# Substitutions in a nanobody designed against Streptomyces SsgA

The target is an SsgA family sporulation/cell division regulator from Streptomyces: MRSLSLTIHTIPEPKIRVPLKAEFHYAVADPLTVLVELRASPSDVVSWVISRDLLFDGTTEPSGLGDVRLWPSGSGTRRVMYMKLEAHGTSCLLEMDPEPLEKWLLETFALVHPGTELCDVDWHAVTAGLMSD

The starting nanobody, numbered sequentially along its chain: QVQLVESGGGLVQPGGSLRLSCAASGFTFSRSVMSWVRQAPGEGFEWVSSIMRRGLIFDGDSAKGRFTTSRDDAKNTLYLQMSNLQPEDTGVYYCATIQLLDNFIYRYSWGQGTQVTVSS

Predicted complex (target, then binder):
Amino acid sequence: MRSLSLTIHTIPEPKIRVPLKAEFHYAVADPLTVLVELRASPSDVVSWVISRDLLFDGTTEPSGLGDVRLWPSGSGTRRVMYMKLEAHGTSCLLEMDPEPLEKWLLETFALVHPGTELCDVDWHAVTAGLMSD
Amino acid sequence: QVQLVESGGGLVQPGGSLRLSCAASGFTFSRSVMSWVRQAPGEGFEWVSSIMRRGLIFDGDSAKGRFTTSRDDAKNTLYLQMSNLQPEDTGVYYCATIQLLDNFIYRYSWGQGTQVTVSS
């Protein structure tokens, strides 16, 4: 539904930065998450599904849960965001400009407002089970 | 364990004002999206507003121009200042949050609600 394309960098070793294309996809049908496609070449794509809230939080402060960690660094025009992704005992460190992602995430919040992502779920079943505690 | 306790409801005349509060505990309030949701008699639930980190506020149609949502992270408290209340605003007002338990796992929590009645 909405997409953002950025050139970002992976950092396989200290002092080595390798460019790659990152594509972020948001669909109203999956309102809590963002599909992140990391493209090293036309045929070499890795996909991650990451919480919209974690991505947004990571643009201004440390964020993350489980296999996904995000944190900002620097200030002003040198502000960057790091994203560390872990799978199957390996990890990938990414460096990107948080500003275009932050602006794009705000657009997704206008499409599906925070807090309304589950409004069409069975409210009676959810509220009865959760509110009784 | 997540607990949300709404208060501040009551009987008010049309055109009047009320301030609702929601005391929260059992989770990191300052990092959470907090919402107000209401249910009028005989109706489904209606989203009223949400507030997220950095003071970003999203208002439903019923809230625009009349209701102000705010939060006090030091007190773990969500507020709804309602003004120019009309009989159509009568209902039970709930405080709600979505708690992220894992990257793909969410838990939705509601309070017990506070009754607002607008009647002459």
């Amino acid at each position: 539904m909405r997409s953002l394309s950025l050139t970002i960098h992976t950092i396989p070793e200290p002092k080595i930065r390798v460019p790659l294309k990152a594509e972020f996809h948001y669909a109203v049908a999956d309102p809590l998450t963002v599909l992140v496609e990391l493209r090293a070449s036309p045929s070499d794509v890795v996909s991650w599904v990451i919480s919209r809230d974690l991505l947004f939080d990571g643009t201004t402060e440390p964020s993350g849960l489980g296999d996904v960690r995000l944190w900002p660094s620097g200030s002003g025009t040198r502000r960057v965001m790091y994203m560390k992704l872990e799978a199957h005992g390996t990890s990938c460190l990414l460096e990107m400009d948080p500003e275009p992602l932050e602006k794009w995430l705000l657009e997704t919040f206008a499409l599906v407002h925070p807090g309304t992502e589950l409004c069409d779920v069975d409210w009676h079943a959810v509220t009865a089970g959760l509110m009784s505690d | 364990q997540v607990q949300l306790v709404e208060s501040g409801g009551g009987l008010v005349q049309p055109g009047g004002s009320l301030r609702l509060s929601c005391a929260a505990s059992g989770f990191t309030f300052s990092r959470s999206v907090m919402s107000w949701v209401r249910q009028a008699p005989g109706e489904g639930f209606e989203w009223v507003s949400s507030i997220m980190r950095r003071g970003l506020i999203f208002d439903g149609d019923s809230a625009k121009g009349r209701f102000t949502t705010s939060r006090d992270d030091a007190k773990n408290t969500l507020y709804l200042q309602m003004s120019n209340l009309q009989p159509e605003d009568t209902g039970v007002y709930y405080c709600a949050t979505i708690q992220l338990l894992d990257n793909f796992i969410y838990r939705y929590s509601w309070g017990q609600g506070t009754q607002v009645t607008v009647s002459s």

All structures and binding outcomes described here are computational predictions, not measurements.

## CDR1, CDR2 and their neighbors

Round 1 makes the substitution R54H in CDR2. The arginine rests against target F56 and T60, hydrogen-bonds to T59, T60 and the F56 backbone, and forms a salt bridge with E102. The variant scores below the starting design, which remains the template, the best design so far. It cannot be placed reliably on the target, perhaps because the shorter, mostly uncharged histidine cannot replace that polar network.

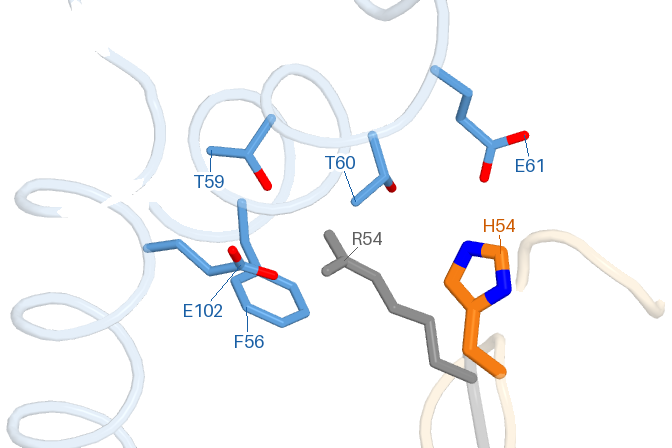
R54H near target F56, T59, T60 and E102, with the old side chain gray, the new one orange and target residues blue. Each close-up shows one of several predicted models, with close polar atoms joined by dashes; the text follows the consensus of the predictions, so the two can differ.

Round 2 tries S35R in CDR1, where serine only grazes target P114 and G115. This is predicted to be very harmful, and no dependable complex emerges. There may be too little room here for a long, charged side chain.

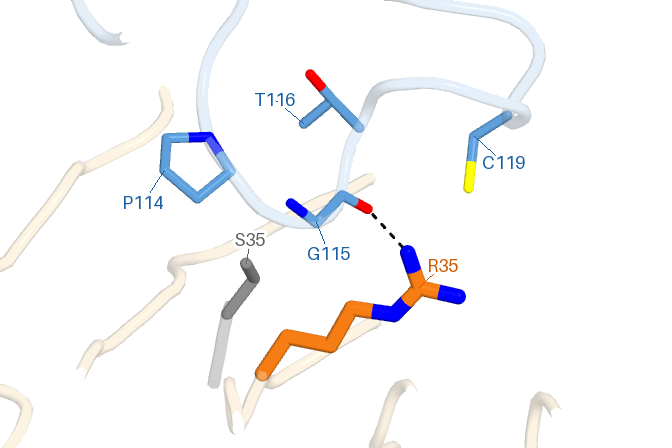
S35R beside target P114, G115, T116 and C119.

Round 3 combines R31Y in CDR1 with L56E in CDR2. Binder R31 forms salt bridges with target D57 and E61, while binder L56 leans on target F56. The result is a poorer predicted binder with an uncertain placement. Losing a positive charge and adding a negative one plausibly suits this acidic surface badly, though neither substitution can be blamed alone.

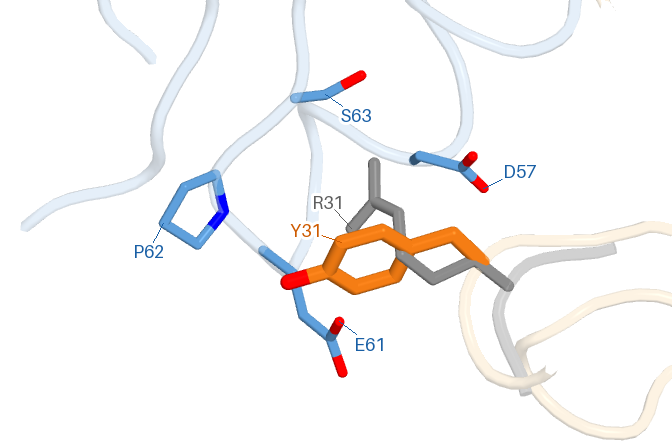
R31Y beside target D57 and E61.

## Aromatic residues in CDR2 and CDR3

In round 4, Y108F removes the hydroxyl from a CDR3 tyrosine lying against target L118 and V126. The change is predicted to be harmless but no improvement, so the template keeps Y108. The phenylalanine meets target W123 instead, and binder R31 loses its salt bridge to target D57. The hydroxyl appears dispensable.

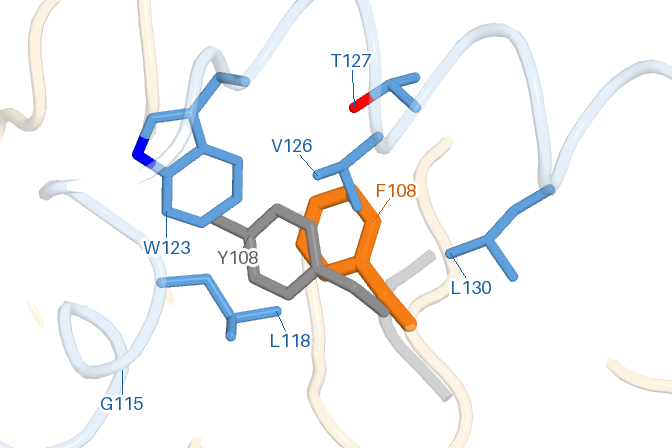
Y108F among target L118, W123 and V126.

Round 5 tests F58V in CDR2, whose ring sits against target F109, H113 and P114. The variant scores far below the template, with no trustworthy binding geometry. Valine is also hydrophobic, but probably lacks the reach and flat face to cover this cluster of rings.

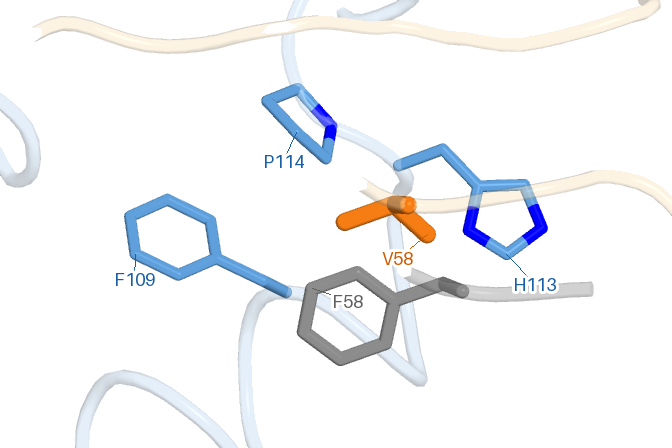
F58V facing target F109, H113 and P114.

Round 6 introduces Y106W in CDR3. The tyrosine contacts target L32 and hydrogen-bonds to its backbone and to target S51. Superior by the score, this design becomes the template. Tryptophan lies against target L32 and T33 without those hydrogen bonds, and binder R31 loses its salt bridge to target D57. The broader ring may more than repay the lost polar contacts.

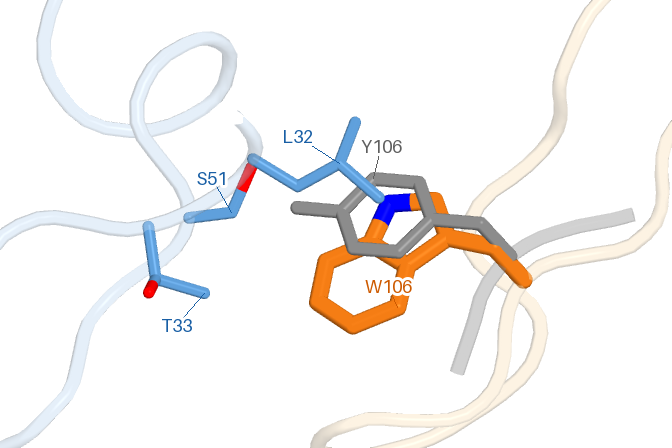
Y106W beside target L32, T33 and S51.

## CDR3 and the target strand around V49

Round 7 pairs I98L and F104L in CDR3, where I98 touches target L32 and F104 touches target V49. Together they are predicted to be helpful, and both enter the template. Binder L98 only brushes target L32 and E117, while L104 keeps the V49 contact and adds a backbone hydrogen bond to target S51. Binder L100 trades target L65 for D53, and binder D102 now contacts L65 and bonds to its backbone. The loop may be seated better, but the contributions of the two leucines cannot be separated.

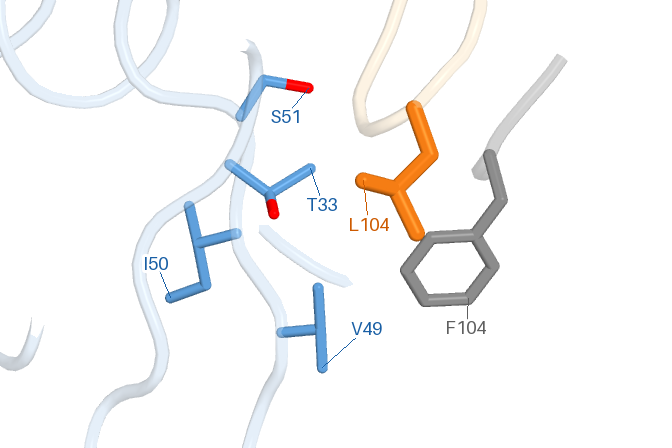
F104L alongside target T33, V49, I50 and S51.

Round 8 makes L101I and Y108R in CDR3. L101 lightly touches target L65, and Y108 rests on target L118. The pair is inferior by the score. I101 stays peripheral and R108 merely skims target L118 and S132, while binder D102 lets go of target L65 and binder N103 loses a hydrogen bond to target S51. A charge may fit the nonpolar patch less well than a ring, although L101I could also contribute.

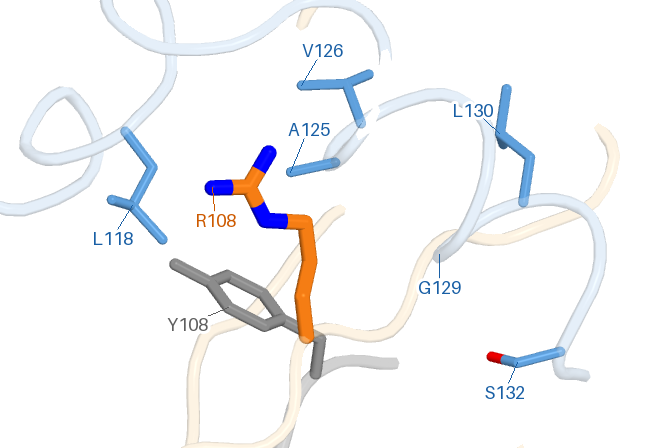
Y108R near target L118, V126 and S132.

Round 9 tries L104H, replacing the leucine that contacts target V49 and makes a backbone hydrogen bond to S51. The substitution is predicted to be harmful. Histidine still meets V49, but the S51 bond disappears, as does the hold of binder D102 on target L65. The original phenylalanine also lacks that bond, suggesting that leucine fits this strand better than a ring does.

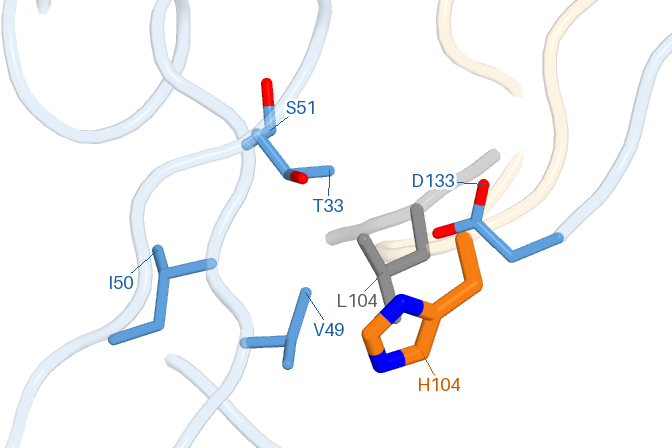
L104H alongside target V49, I50 and S51.

## The target surface around F56 and F109

Round 10 joins L56I in CDR2 with S109N in CDR3. Binder L56 now only grazes target F56 and L106, and binder S109 has no lasting contact. The design scores about level with the template and is not adopted. I56 brushes target L106, and N109 finds no steady partner. Binder L98 gains contact with target L32, while binder R54 loses its hydrogen bonds to target T59 and T60. Both substituted positions seem peripheral enough to tolerate mild changes.

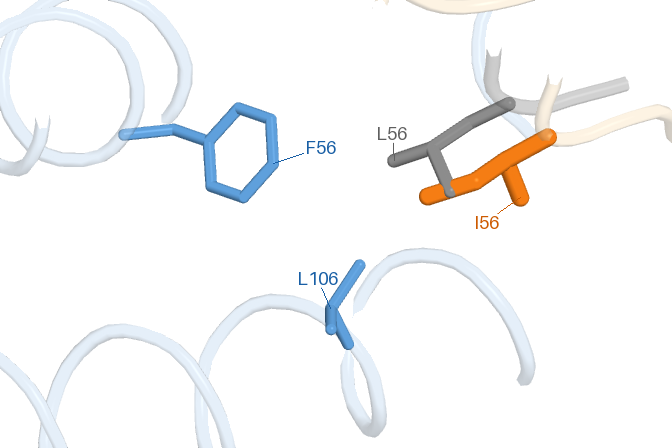
L56I near target F56 and L106.

Round 11 applies F58D to the CDR2 ring that covers target F109, H113 and P114. The variant is a far poorer predicted binder, and its position on the target is unresolved. Since both valine and aspartate fare so badly, the large aromatic surface is probably what matters.

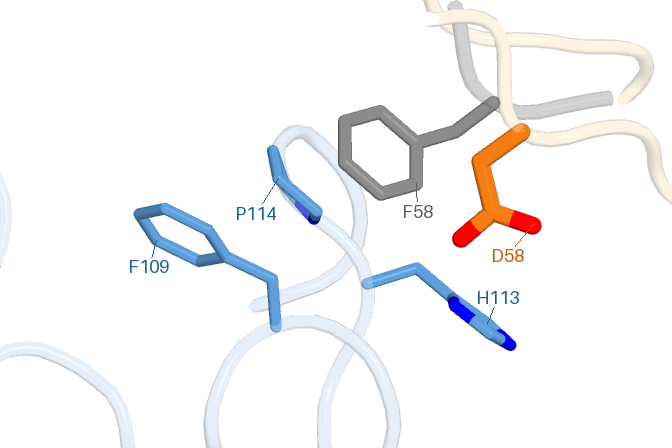
F58D facing target F109, H113 and P114.

## CDR3 near target L32

Round 12 combines D102S with the reversion W106Y. Binder D102 touches target L65 and bonds to its backbone, while binder W106 lies against target L32 and S51. The score is essentially unchanged, and the template stays. The binder shifts on the target, with S102 just reaching target L54 and L65, and Y106 contacting L32 and hydrogen-bonding to S51. Binder N103 and L104 lose hydrogen bonds to S51, but L104 gains packing against target T33 and S51. This rearrangement may explain why tyrosine keeps pace with tryptophan here, unlike in round 6.

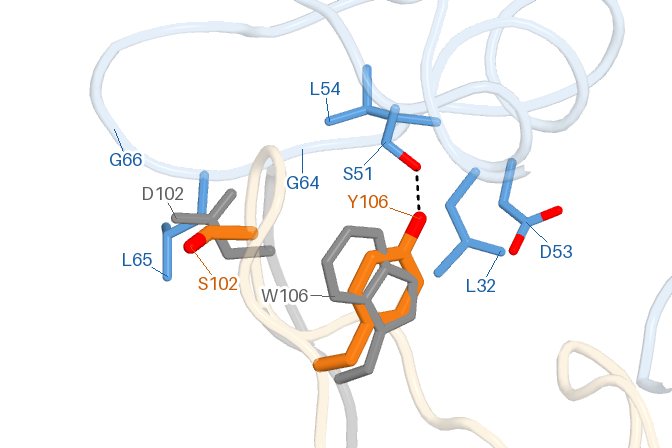
W106Y and D102S with target L32, S51, L54 and L65.

Round 13 tests W106S, at the same tryptophan over target L32 and S51. The design is far inferior by the score. Serine makes no stable contact, and binder D102 and N103 lose hydrogen bonds to target L65 and S51, respectively. A large ring, whether tryptophan or tyrosine, likely both covers this surface and braces CDR3.

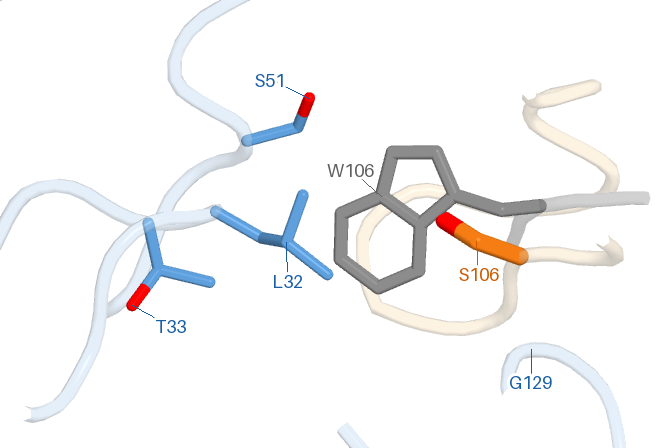
W106S beside target L32, T33 and S51.

## Around target P114, D53 and L54

Round 14 makes V33T in CDR1, where valine rests on target P114. The variant scores above the template and replaces it. Threonine, similar in shape but bearing a hydroxyl, keeps the P114 contact. Binder L98 gains contact with target L32, and binder R54 loses its bonds to target T59 and T60. The same shifts bring no benefit in round 10, so the contacts do not explain this gain.

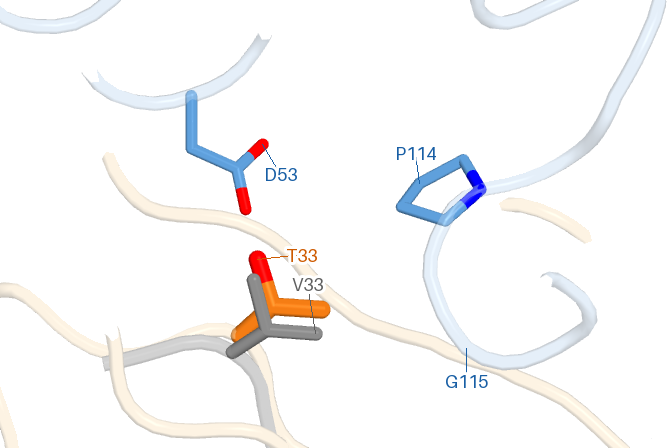
V33T near target D53, P114 and G115.

Round 15 places L100P in CDR3, where leucine lies against D53 and L54 on a target helix. The substitution is predicted to be harmful. Proline retains D53 but not L54, so the cost may come from lost hydrophobic contact or a more constrained backbone.

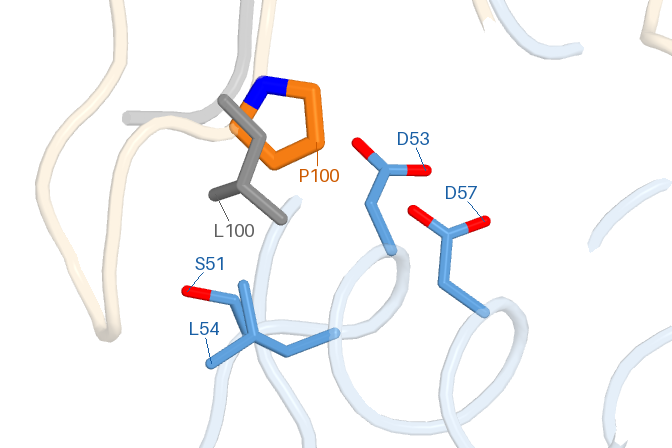
L100P against target D53 and L54.

Round 16 tries N103Y in CDR3. The asparagine hydrogen-bonds to the backbone of target V49 and S51 and to the S51 side chain, nestling among I50, L54 and V68. This design is a poorer predicted binder. Tyrosine preserves only the V49 bond, and binder D102 releases target L65. A compact amide, able to both donate and accept hydrogen bonds, seems better matched to this niche.

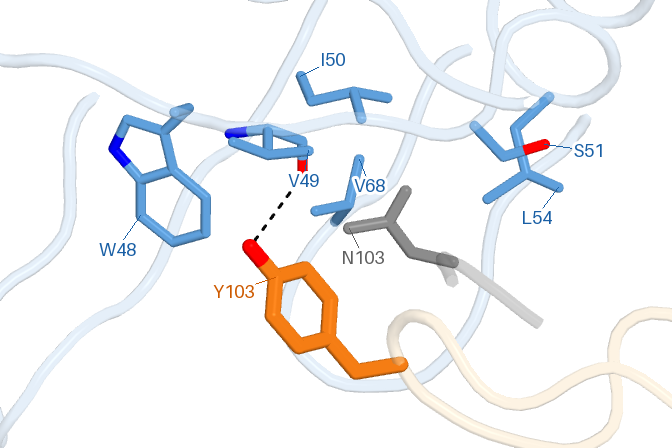
N103Y among target V49, I50, S51, L54 and V68.

Round 17 couples R31G in CDR1 with L100F in CDR3. R31 forms a salt bridge with target E61, and L100 contacts target D53 and L54. The combination scores below the template. Glycine only grazes target D57, while phenylalanine keeps the leucine's partners and adds target S51. The framework gains contacts, but binder D102 loses its bonds to the backbone of target L65 and G66. The missing salt bridge, crowding by the ring, or both could be responsible.

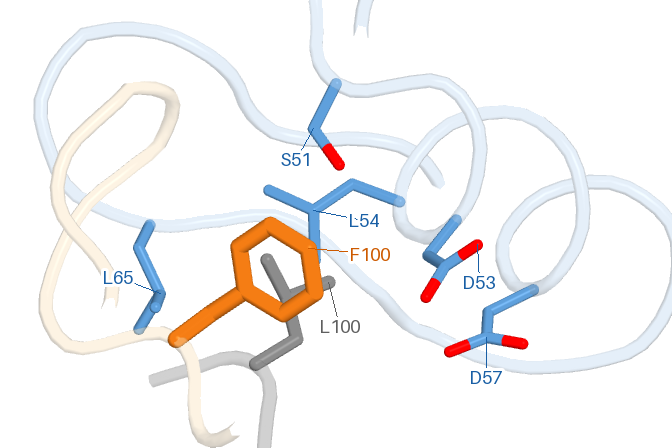
L100F near target S51, D53, L54 and L65.

## The whole interface

The best design is the template from round 14, which carries V33T, I98L, F104L and Y106W. It scores far above the starting nanobody, and its interface is predicted with confidence.

Its sequence: QVQLVESGGGLVQPGGSLRLSCAASGFTFSRSTMSWVRQAPGEGFEWVSSIMRRGLIFDGDSAKGRFTTSRDDAKNTLYLQMSNLQPEDTGVYYCATLQLLDNLIWRYSWGQGTQVTVSS

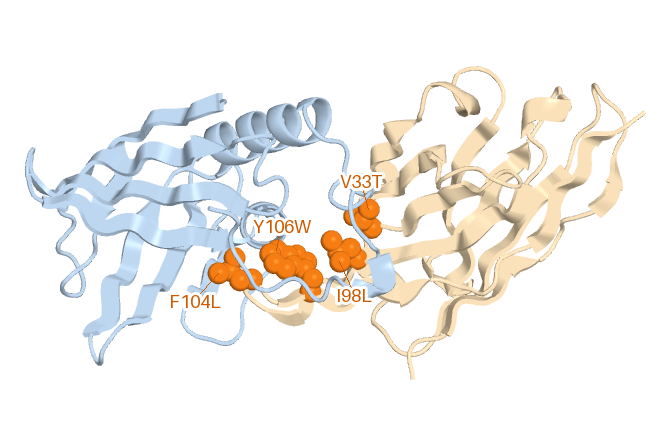
The final complex, with the target pale blue, the binder pale orange and side chains that differ from the start as orange spheres.

In CDR3, the predictions favor a loop fitted closely to the target's V49–S51 strand and its surroundings. That means a compact hydrogen-bonding asparagine at binder position 103, leucines at 100 and 104, and a large aromatic residue at 106 over target L32. Leucine at 98 is supported only together with L104. Either tyrosine or phenylalanine serves at 108, near target W123, which binder framework residues F45 and W110 also contact.

In CDR1 and CDR2, they favor phenylalanine at 58 against target F109, H113 and P114, threonine over valine at 33, and a small residue at 35. Arginine is preferred at 54, facing target E102, and probably at 31, facing target E61.

The predictions argue most strongly against replacing the rings at binder positions 58 and 106 with small side chains, or putting a bulky, charged one at 35. They also disfavor histidine at 54 or 104, proline at 100 and tyrosine at 103.